The target is the 16S rRNA (guanine(966)-N(2))-methyltransferase RsmD from Bacteroidota.

Target sequence: MRIIGGKFGRRRFNPPANNWPTRPTTDYAKEALYNILQNRIDFEETKMLDLFGGTGNHCYEFVSRGSTDVTYVDSFGKCIAFVRKTAKELDVENNLTVLKSDVFRFIKSADEQYDFIFADPPYHLKTLNQLPDLILDNGLLATDGILVIEHDQQNSFEEHKRFVDVRKYGGCIFSFFE

Starting antibody Fv, numbered sequentially along each chain: VH: QVQLQQSGPGLVKPSGTLSLTCAVSGASISDDYWWSWVRQSPGRGLEWIGGIYGADSTIYSPSLKSRVTMSVDQPKNQFSLHLTSVTAADTAVYYCARRLKGDSYWGQGTLVTVSS VL: DIQLTQSPSSLSVSVGDRVTITCRASQAVYIYLAWYQQKPGKAPKLLLYAASNLQSGVPSRFSGSGSGTDFTLTISSLQPEDFATYYCQHPSLRSFFGGGTKVEIK

A model of the two together, with the target as the first chain:
Amino acid sequence: MRIIGGKFGRRRFNPPANNWPTRPTTDYAKEALYNILQNRIDFEETKMLDLFGGTGNHCYEFVSRGSTDVTYVDSFGKCIAFVRKTAKELDVENNLTVLKSDVFRFIKSADEQYDFIFADPPYHLKTLNQLPDLILDNGLLATDGILVIEHDQQNSFEEHKRFVDVRKYGGCIFSFFE
Amino acid sequence: QVQLQQSGPGLVKPSGTLSLTCAVSGASISDDYWWSWVRQSPGRGLEWIGGIYGADSTIYSPSLKSRVTMSVDQPKNQFSLHLTSVTAADTAVYYCARRLKGDSYWGQGTLVTVSS
Amino acid sequence: DIQLTQSPSSLSVSVGDRVTITCRASQAVYIYLAWYQQKPGKAPKLLLYAASNLQSGVPSRFSGSGSGTDFTLTISSLQPEDFATYYCQHPSLRSFFGGGTKVEIK
């Protein structure tokens, strides 16, 4: 996987992700997403939450683009170890907080807000359709904030009351909420 | 009921190491909560030192990061604070605490005096 | 980092008085602002969380309001046991405390 833009643009990372329960976003889909985001947010002033962060694809991109307050959450120990190692190699440990937690428990216990929330849940998650409500009803999204959920065609959020946009890139779909 | 019981010496020599332990009953330190140390002095008020999340992730105050470590003893259900190279400015009442949305639980406090 | 500024730093008041204490955050914190009471020699005790939610066992004379940057703790009719120091807190990952407000007998 590769960081696309910012301070660490073109950096490559090869996680030993054989049999890891992660779904990597393609470089094409990631580039398309960040072309949208660079016109909508100021990364340097954005407090970011990366839920189901996996190998860290999005948290690295945010810190690379100038974000200084990024929180990564995942429950899988090998991903946690990889992301902590990478944060050290990039010298961004002061900008990136890496938490090992069940994501649903984290959401229910959170007592602060984020300007941008990205969630990339496992595609087989039976409760995936409930995820926007869980995040939004627990008050995690700040005023004028953006929530993006990555999913496939098995799910649709277009009828959700806070849904605002959808972008599709092959089998990768980004649903936007505000 | 969750209870936090502190132990450790109340007198430390300059340049020495402050060491305190917090024993937890009524909950597991591996639960997804922040297990924290906070200190209080007349000149600085309440100051967060650092925290351990779920017996795993550790975050320290930037101003103390170079001198502080925290650790967990899961079999004993305890977490500890170590602050090195202490000076008179580190004289304070030290509290351990659990942060929970709604309720918070605090230890009884330990006055630690840094003196020759 | 978020700075919390409390006002006033101290109050001289009588039993039965209405007491108002303010807390201002240097950045917006939505409603994530807690209030603590501390008596000499004791650990802080949580009174309110999420700006206005009264902690179980805390008397109804305590109330809180605010969102964003400006928050208020109110004691509607001060009782003898309410003479204490009061702290606001933003309970983020790097918990932040206000400087305190000492409420003293007049």

All structures and binding effects here are model predictions, and experiments might show something different.

The first mutant is heavy Y53F + light Y32R. Heavy Y53, in CDR-H2, rests on target S101, while light Y32, in CDR-L1, lies against target D111, E112 and Q113 and hydrogen-bonds to the N138 backbone. Computed binding goes down sharply. No reliable pose emerges, so neither swap can be singled out, though arginine's charge match with the acidic pair is not enough here.

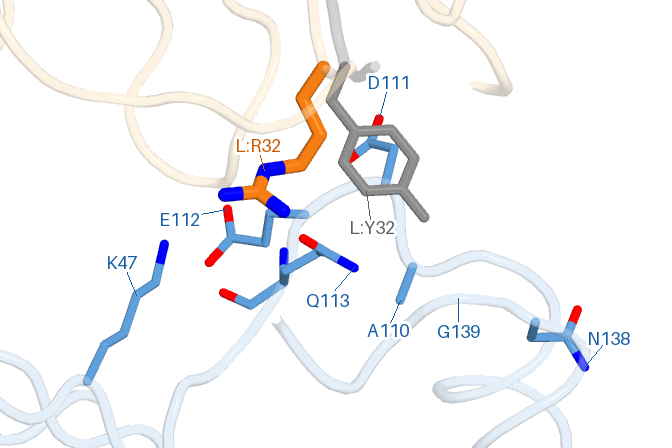
Light Y32R laid onto the earlier pose near target D111, E112 and N138, with the old side chain gray, the new one orange and target residues blue. The close-ups each come from a single predicted structure, whose polar contacts are dashed; a bond that most other predictions lack is treated as absent in the text.

Heavy Y53Q changes only the residue on target S101. It is a far poorer predicted binder and has no dependable pose. Glutamine can hydrogen-bond, but probably cannot replace the ring's broad packing surface.

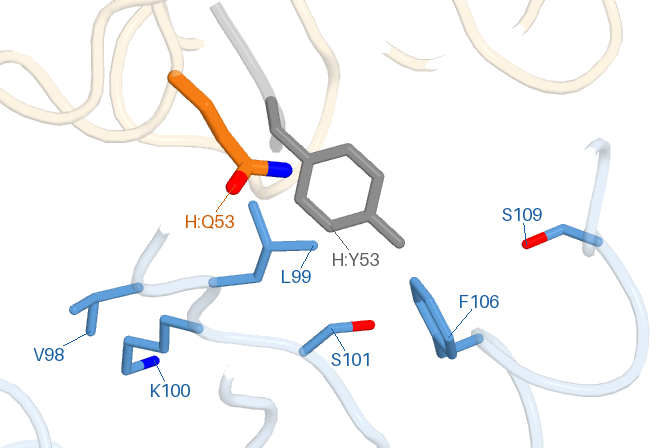
Heavy Y53Q beside target K100, S101 and F106.

Heavy D32E + heavy Y53G alters that same ring and the CDR-H1 aspartate that forms a salt bridge with target R105. The pair underperforms badly in silico. The model cannot place it confidently; losing the ring is a plausible cause, although the longer acid may contribute.

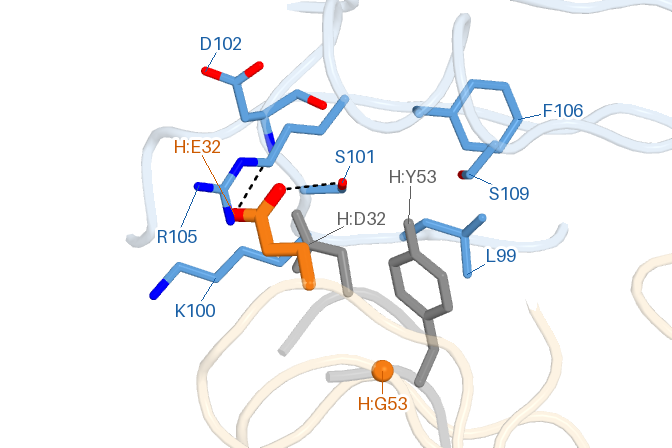
Heavy D32E + heavy Y53G near target S101 and R105.

Heavy Y53W puts a larger ring against target S101. Computed binding goes up, making this the best design so far. Tryptophan keeps the packing and adds a hydrogen bond to S101, and heavy K101 gains a salt bridge to target D111. An aromatic side chain with a hydrogen-bond donor seems to suit this serine.

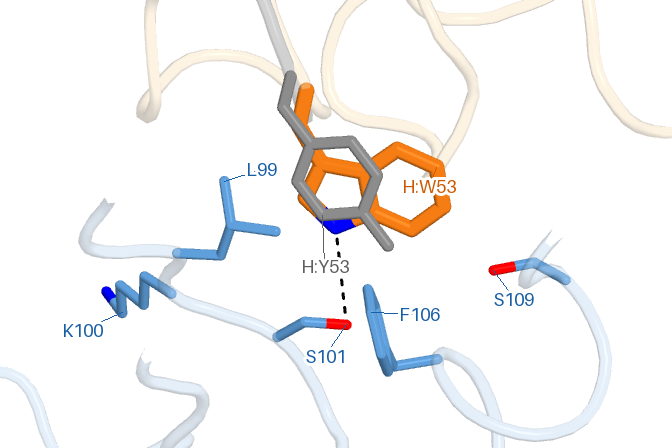
Heavy Y53W beside target L99, S101 and F106.

In light Y32E + light L93G, the tyrosine being replaced touches target D111, E112 and the N138 backbone, and the CDR-L3 leucine bonds to E112 through its own backbone. Together the swaps are expected to hurt severely. No convincing pose is found. Glutamate may be repelled by the acidic pair, and glycine may loosen the loop.

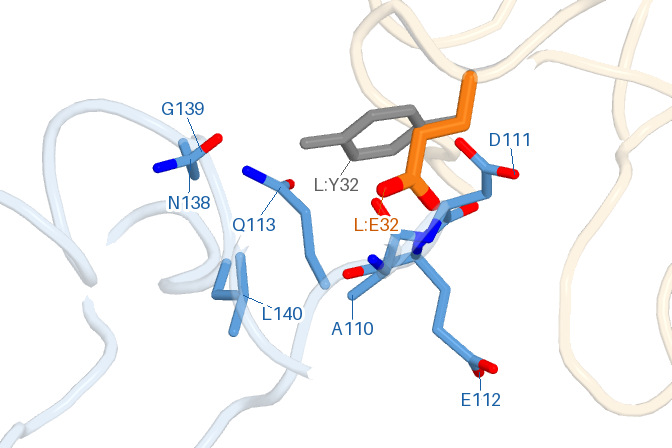
Light Y32E laid onto the earlier pose near target D111, E112 and N138.

Heavy D56N neutralizes a CDR-H2 residue that pairs with target R84 and leans on K100. Computed binding is essentially unchanged, and the aspartate stays. Asparagine still touches K100, and its backbone hydrogen-bonds to R84, suggesting that the salt bridge is dispensable.

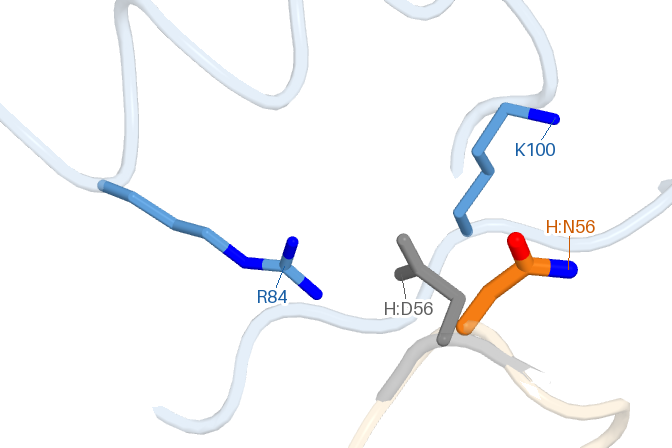
Heavy D56N with target R84 and K100.

Next comes heavy S57L + light Y30P. The CDR-H2 serine hydrogen-bonds to target R84 and the K100 backbone and touches L99; the CDR-L1 tyrosine rests on Q113. This is a much poorer predicted binder, without a trustworthy pose. Leucine has no polar group to replace the hydroxyl, and proline could distort CDR-L1, so either may be responsible.

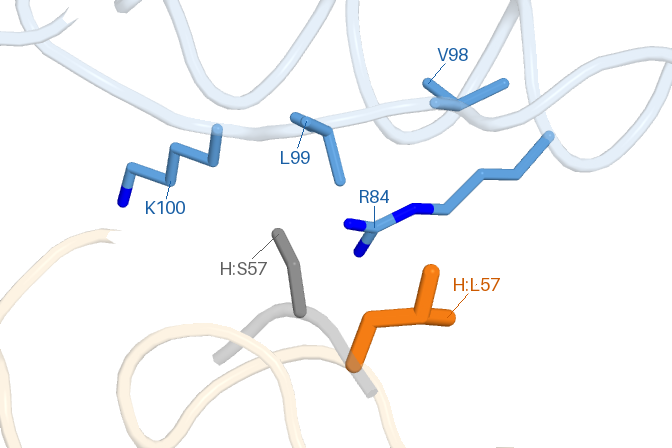
Heavy S57L near target R84, L99 and K100.

Heavy S57T + light Y30K changes the same serine by target R84 and tyrosine on Q113. Computed binding falls steeply. Threonine keeps R84 and L99 but bonds to the backbone of V98 instead of K100, and lysine touches A142 instead of Q113. Heavy W53 picks up target F106, while heavy D32 and heavy K101 lose contacts. Since threonine preserves much of serine's role, the missing light-chain ring is a suspect, though an unproven one.

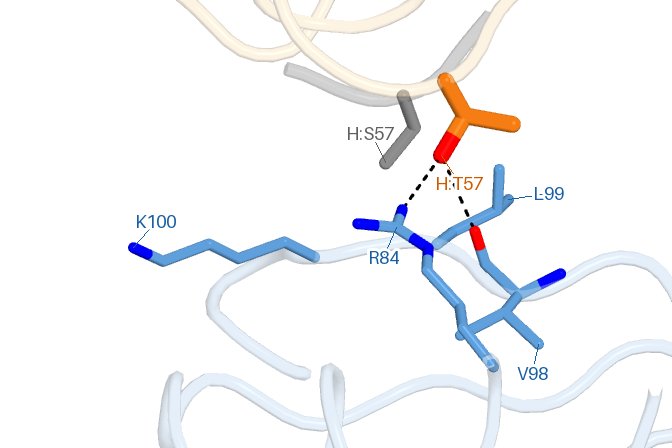
Heavy S57T near target R84, V98 and K100.

Light Y32W + light S92G enlarges the ring on target D111 and E112 and removes a CDR-L3 side chain that touches E112. The mutant outperforms in silico, and both swaps join the best design so far. Tryptophan still covers the acidic pair, without the N138 bond, and the glycine backbone hydrogen-bonds to D111. Light L93 gains target T71 and heavy K101 the K108 backbone, although heavy D32 and heavy K101 lose their salt bridges. A closer fit around the acidic loop may explain the gain, but the swaps cannot be separated.

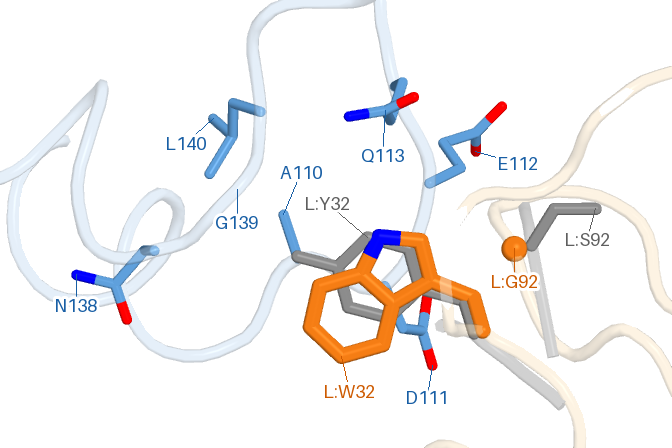
Light Y32W + light S92G near target D111, E112 and N138.

Heavy W53Y + heavy D56E returns tyrosine to target S101 and lengthens the acid paired with R84. The combination is expected to hurt. Tyrosine packs on S101 without a hydrogen bond, and glutamate touches K100 but bonds to R84 only through its backbone. Heavy D32 regains its R105 salt bridge. The lost S101 bond or a poor fit of the longer acid could explain the decline.

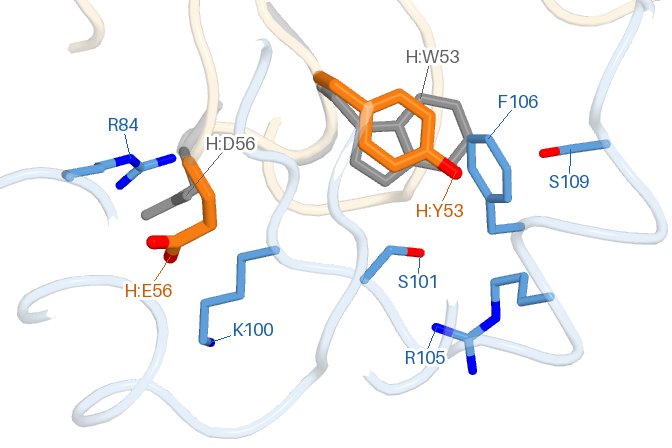
Heavy W53Y + heavy D56E near target R84, K100 and S101.

Heavy S57N replaces the serine that contacts target R84, L99 and the K100 backbone. It performs about equally in silico and is not kept. Asparagine preserves those interactions and also packs on K100, so a compact amide can apparently stand in for the hydroxyl. Nearby, heavy D56 shifts its salt bridge from R84 to K100, and heavy W53 loses its S101 bond.

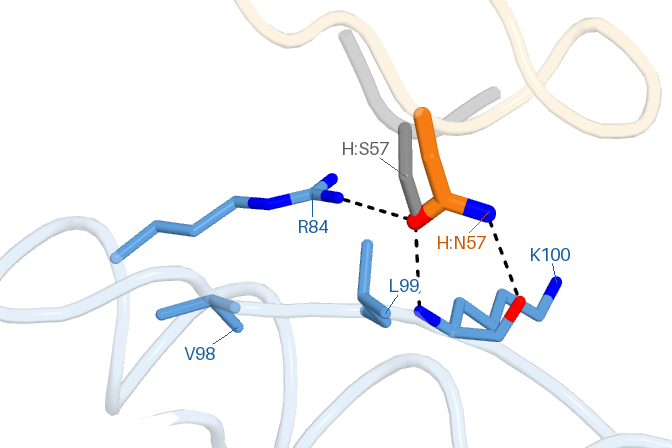
Heavy S57N near target R84, L99 and K100.

Heavy D32L + light G92P alters two residues that hydrogen-bond through their backbones, to target R105 and D111 respectively. Computed binding goes down. Leucine merely packs on R105, and proline only grazes D111 and E112. Proline has no backbone NH to donate and leucine no charge to offer arginine, so both may cost something.

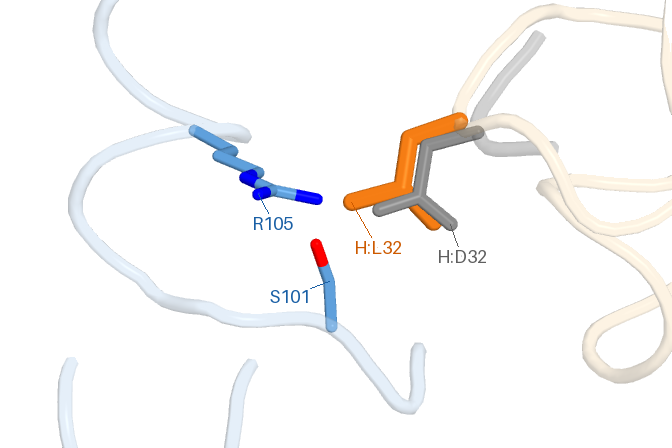
Heavy D32L beside target S101 and R105.

Heavy W53Y + light A51T changes the ring bonded to target S101 and a CDR-L2 residue with no lasting target contact. The result is a poorer predicted binder. Tyrosine just brushes K100, S101 and S109, threonine makes no steady contact either, and heavy K101 loses the A110 backbone. Looser packing at S101 may matter, but the contacts do not show what threonine contributes.

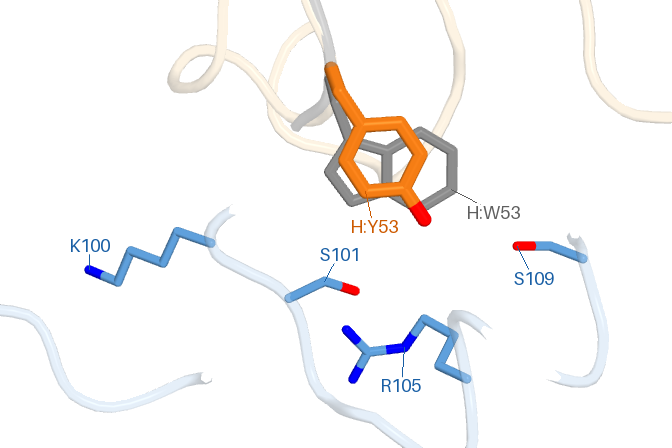
Heavy W53Y near target K100, S101 and S109.

Heavy W53Y + light S95P combines that same swap at target S101 with one at a CDR-L3 position that makes no steady contact. The pair is expected to help, and it becomes the best design so far. Tyrosine now both packs on S101 and hydrogen-bonds to it. Heavy D32 recovers its R105 salt bridge, heavy W34 touches L99, and light W32 bonds to the G139 backbone. Proline stays off the target but may steady CDR-L3, an indirect effect that no single swap tests.

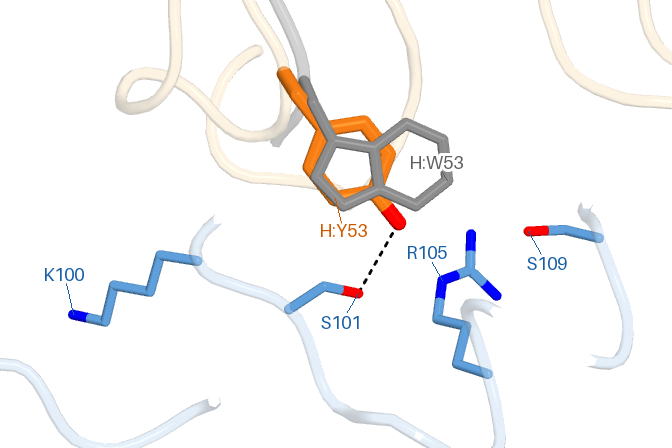
Heavy W53Y with target S101 and R105 nearby.

Heavy Y53G + heavy L100T removes the ring on target S101 and shrinks a CDR-H3 residue resting on S109. This mutant underperforms in silico. Neither new residue holds a steady contact, and heavy D32 loses its backbone bond to R105. Both replacements are probably too small to reach the target.

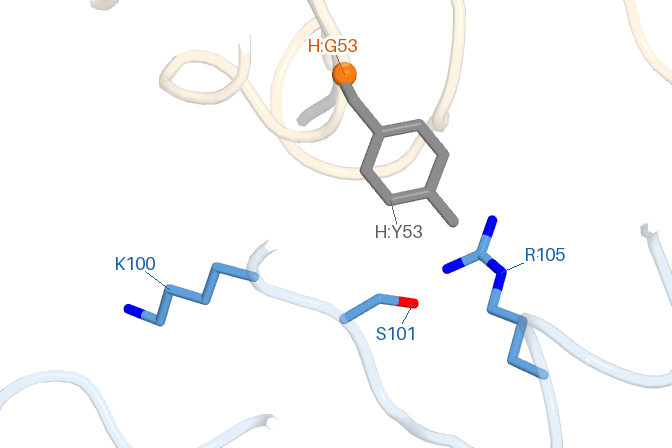
Heavy Y53G near target K100, S101 and R105.

The best design overall carries light Y32W + light S92G + light S95P, with heavy position 53 back at tyrosine. It is a far better predicted binder than the start, and its interface is modelled with confidence.

Final sequence: VH: QVQLQQSGPGLVKPSGTLSLTCAVSGASISDDYWWSWVRQSPGRGLEWIGGIYGADSTIYSPSLKSRVTMSVDQPKNQFSLHLTSVTAADTAVYYCARRLKGDSYWGQGTLVTVSS VL: DIQLTQSPSSLSVSVGDRVTITCRASQAVYIWLAWYQQKPGKAPKLLLYAASNLQSGVPSRFSGSGSGTDFTLTISSLQPEDFATYYCQHPGLRPFFGGGTKVEIK

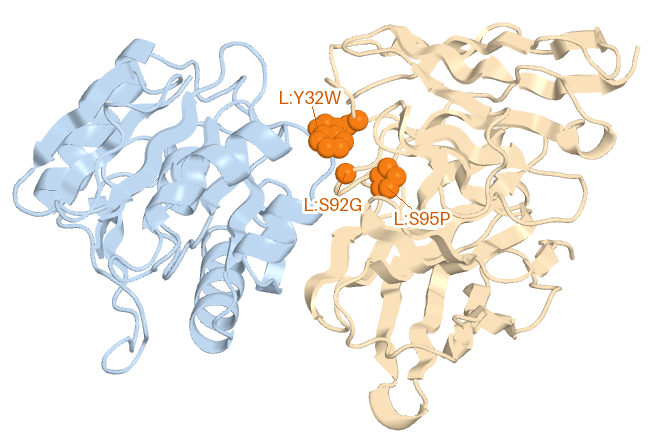
The final complex, with the target pale blue, the binder pale orange and side chains that differ from the start as orange spheres.

Against this target, the predictions favor an aromatic hydrogen-bond donor at heavy 53 on S101, either tryptophan or tyrosine depending on the rest of the binder. They also favor a ring at light 32 over D111 and E112, with tryptophan accompanied by glycine at light 92 and proline at light 95. Heavy 57 takes serine or asparagine beside R84 and the K100 backbone, and heavy 56 takes aspartate or asparagine. Heavy D32 on R105, heavy L100 on S109, light Y30 on Q113 and light L93 on T71 and E112 are worth keeping, though each was changed only in pairs. Heavy R99 and K101 at D111, and heavy W34 and I59 on the L99 and T97 strand, support the modelled interface but remain untested.

The clearest thing to avoid is glutamine at heavy 53. On the weaker evidence of paired swaps, the predictions also disfavor glycine there, either charge at light 32, leucine at heavy 57, and proline at light 30 or 92.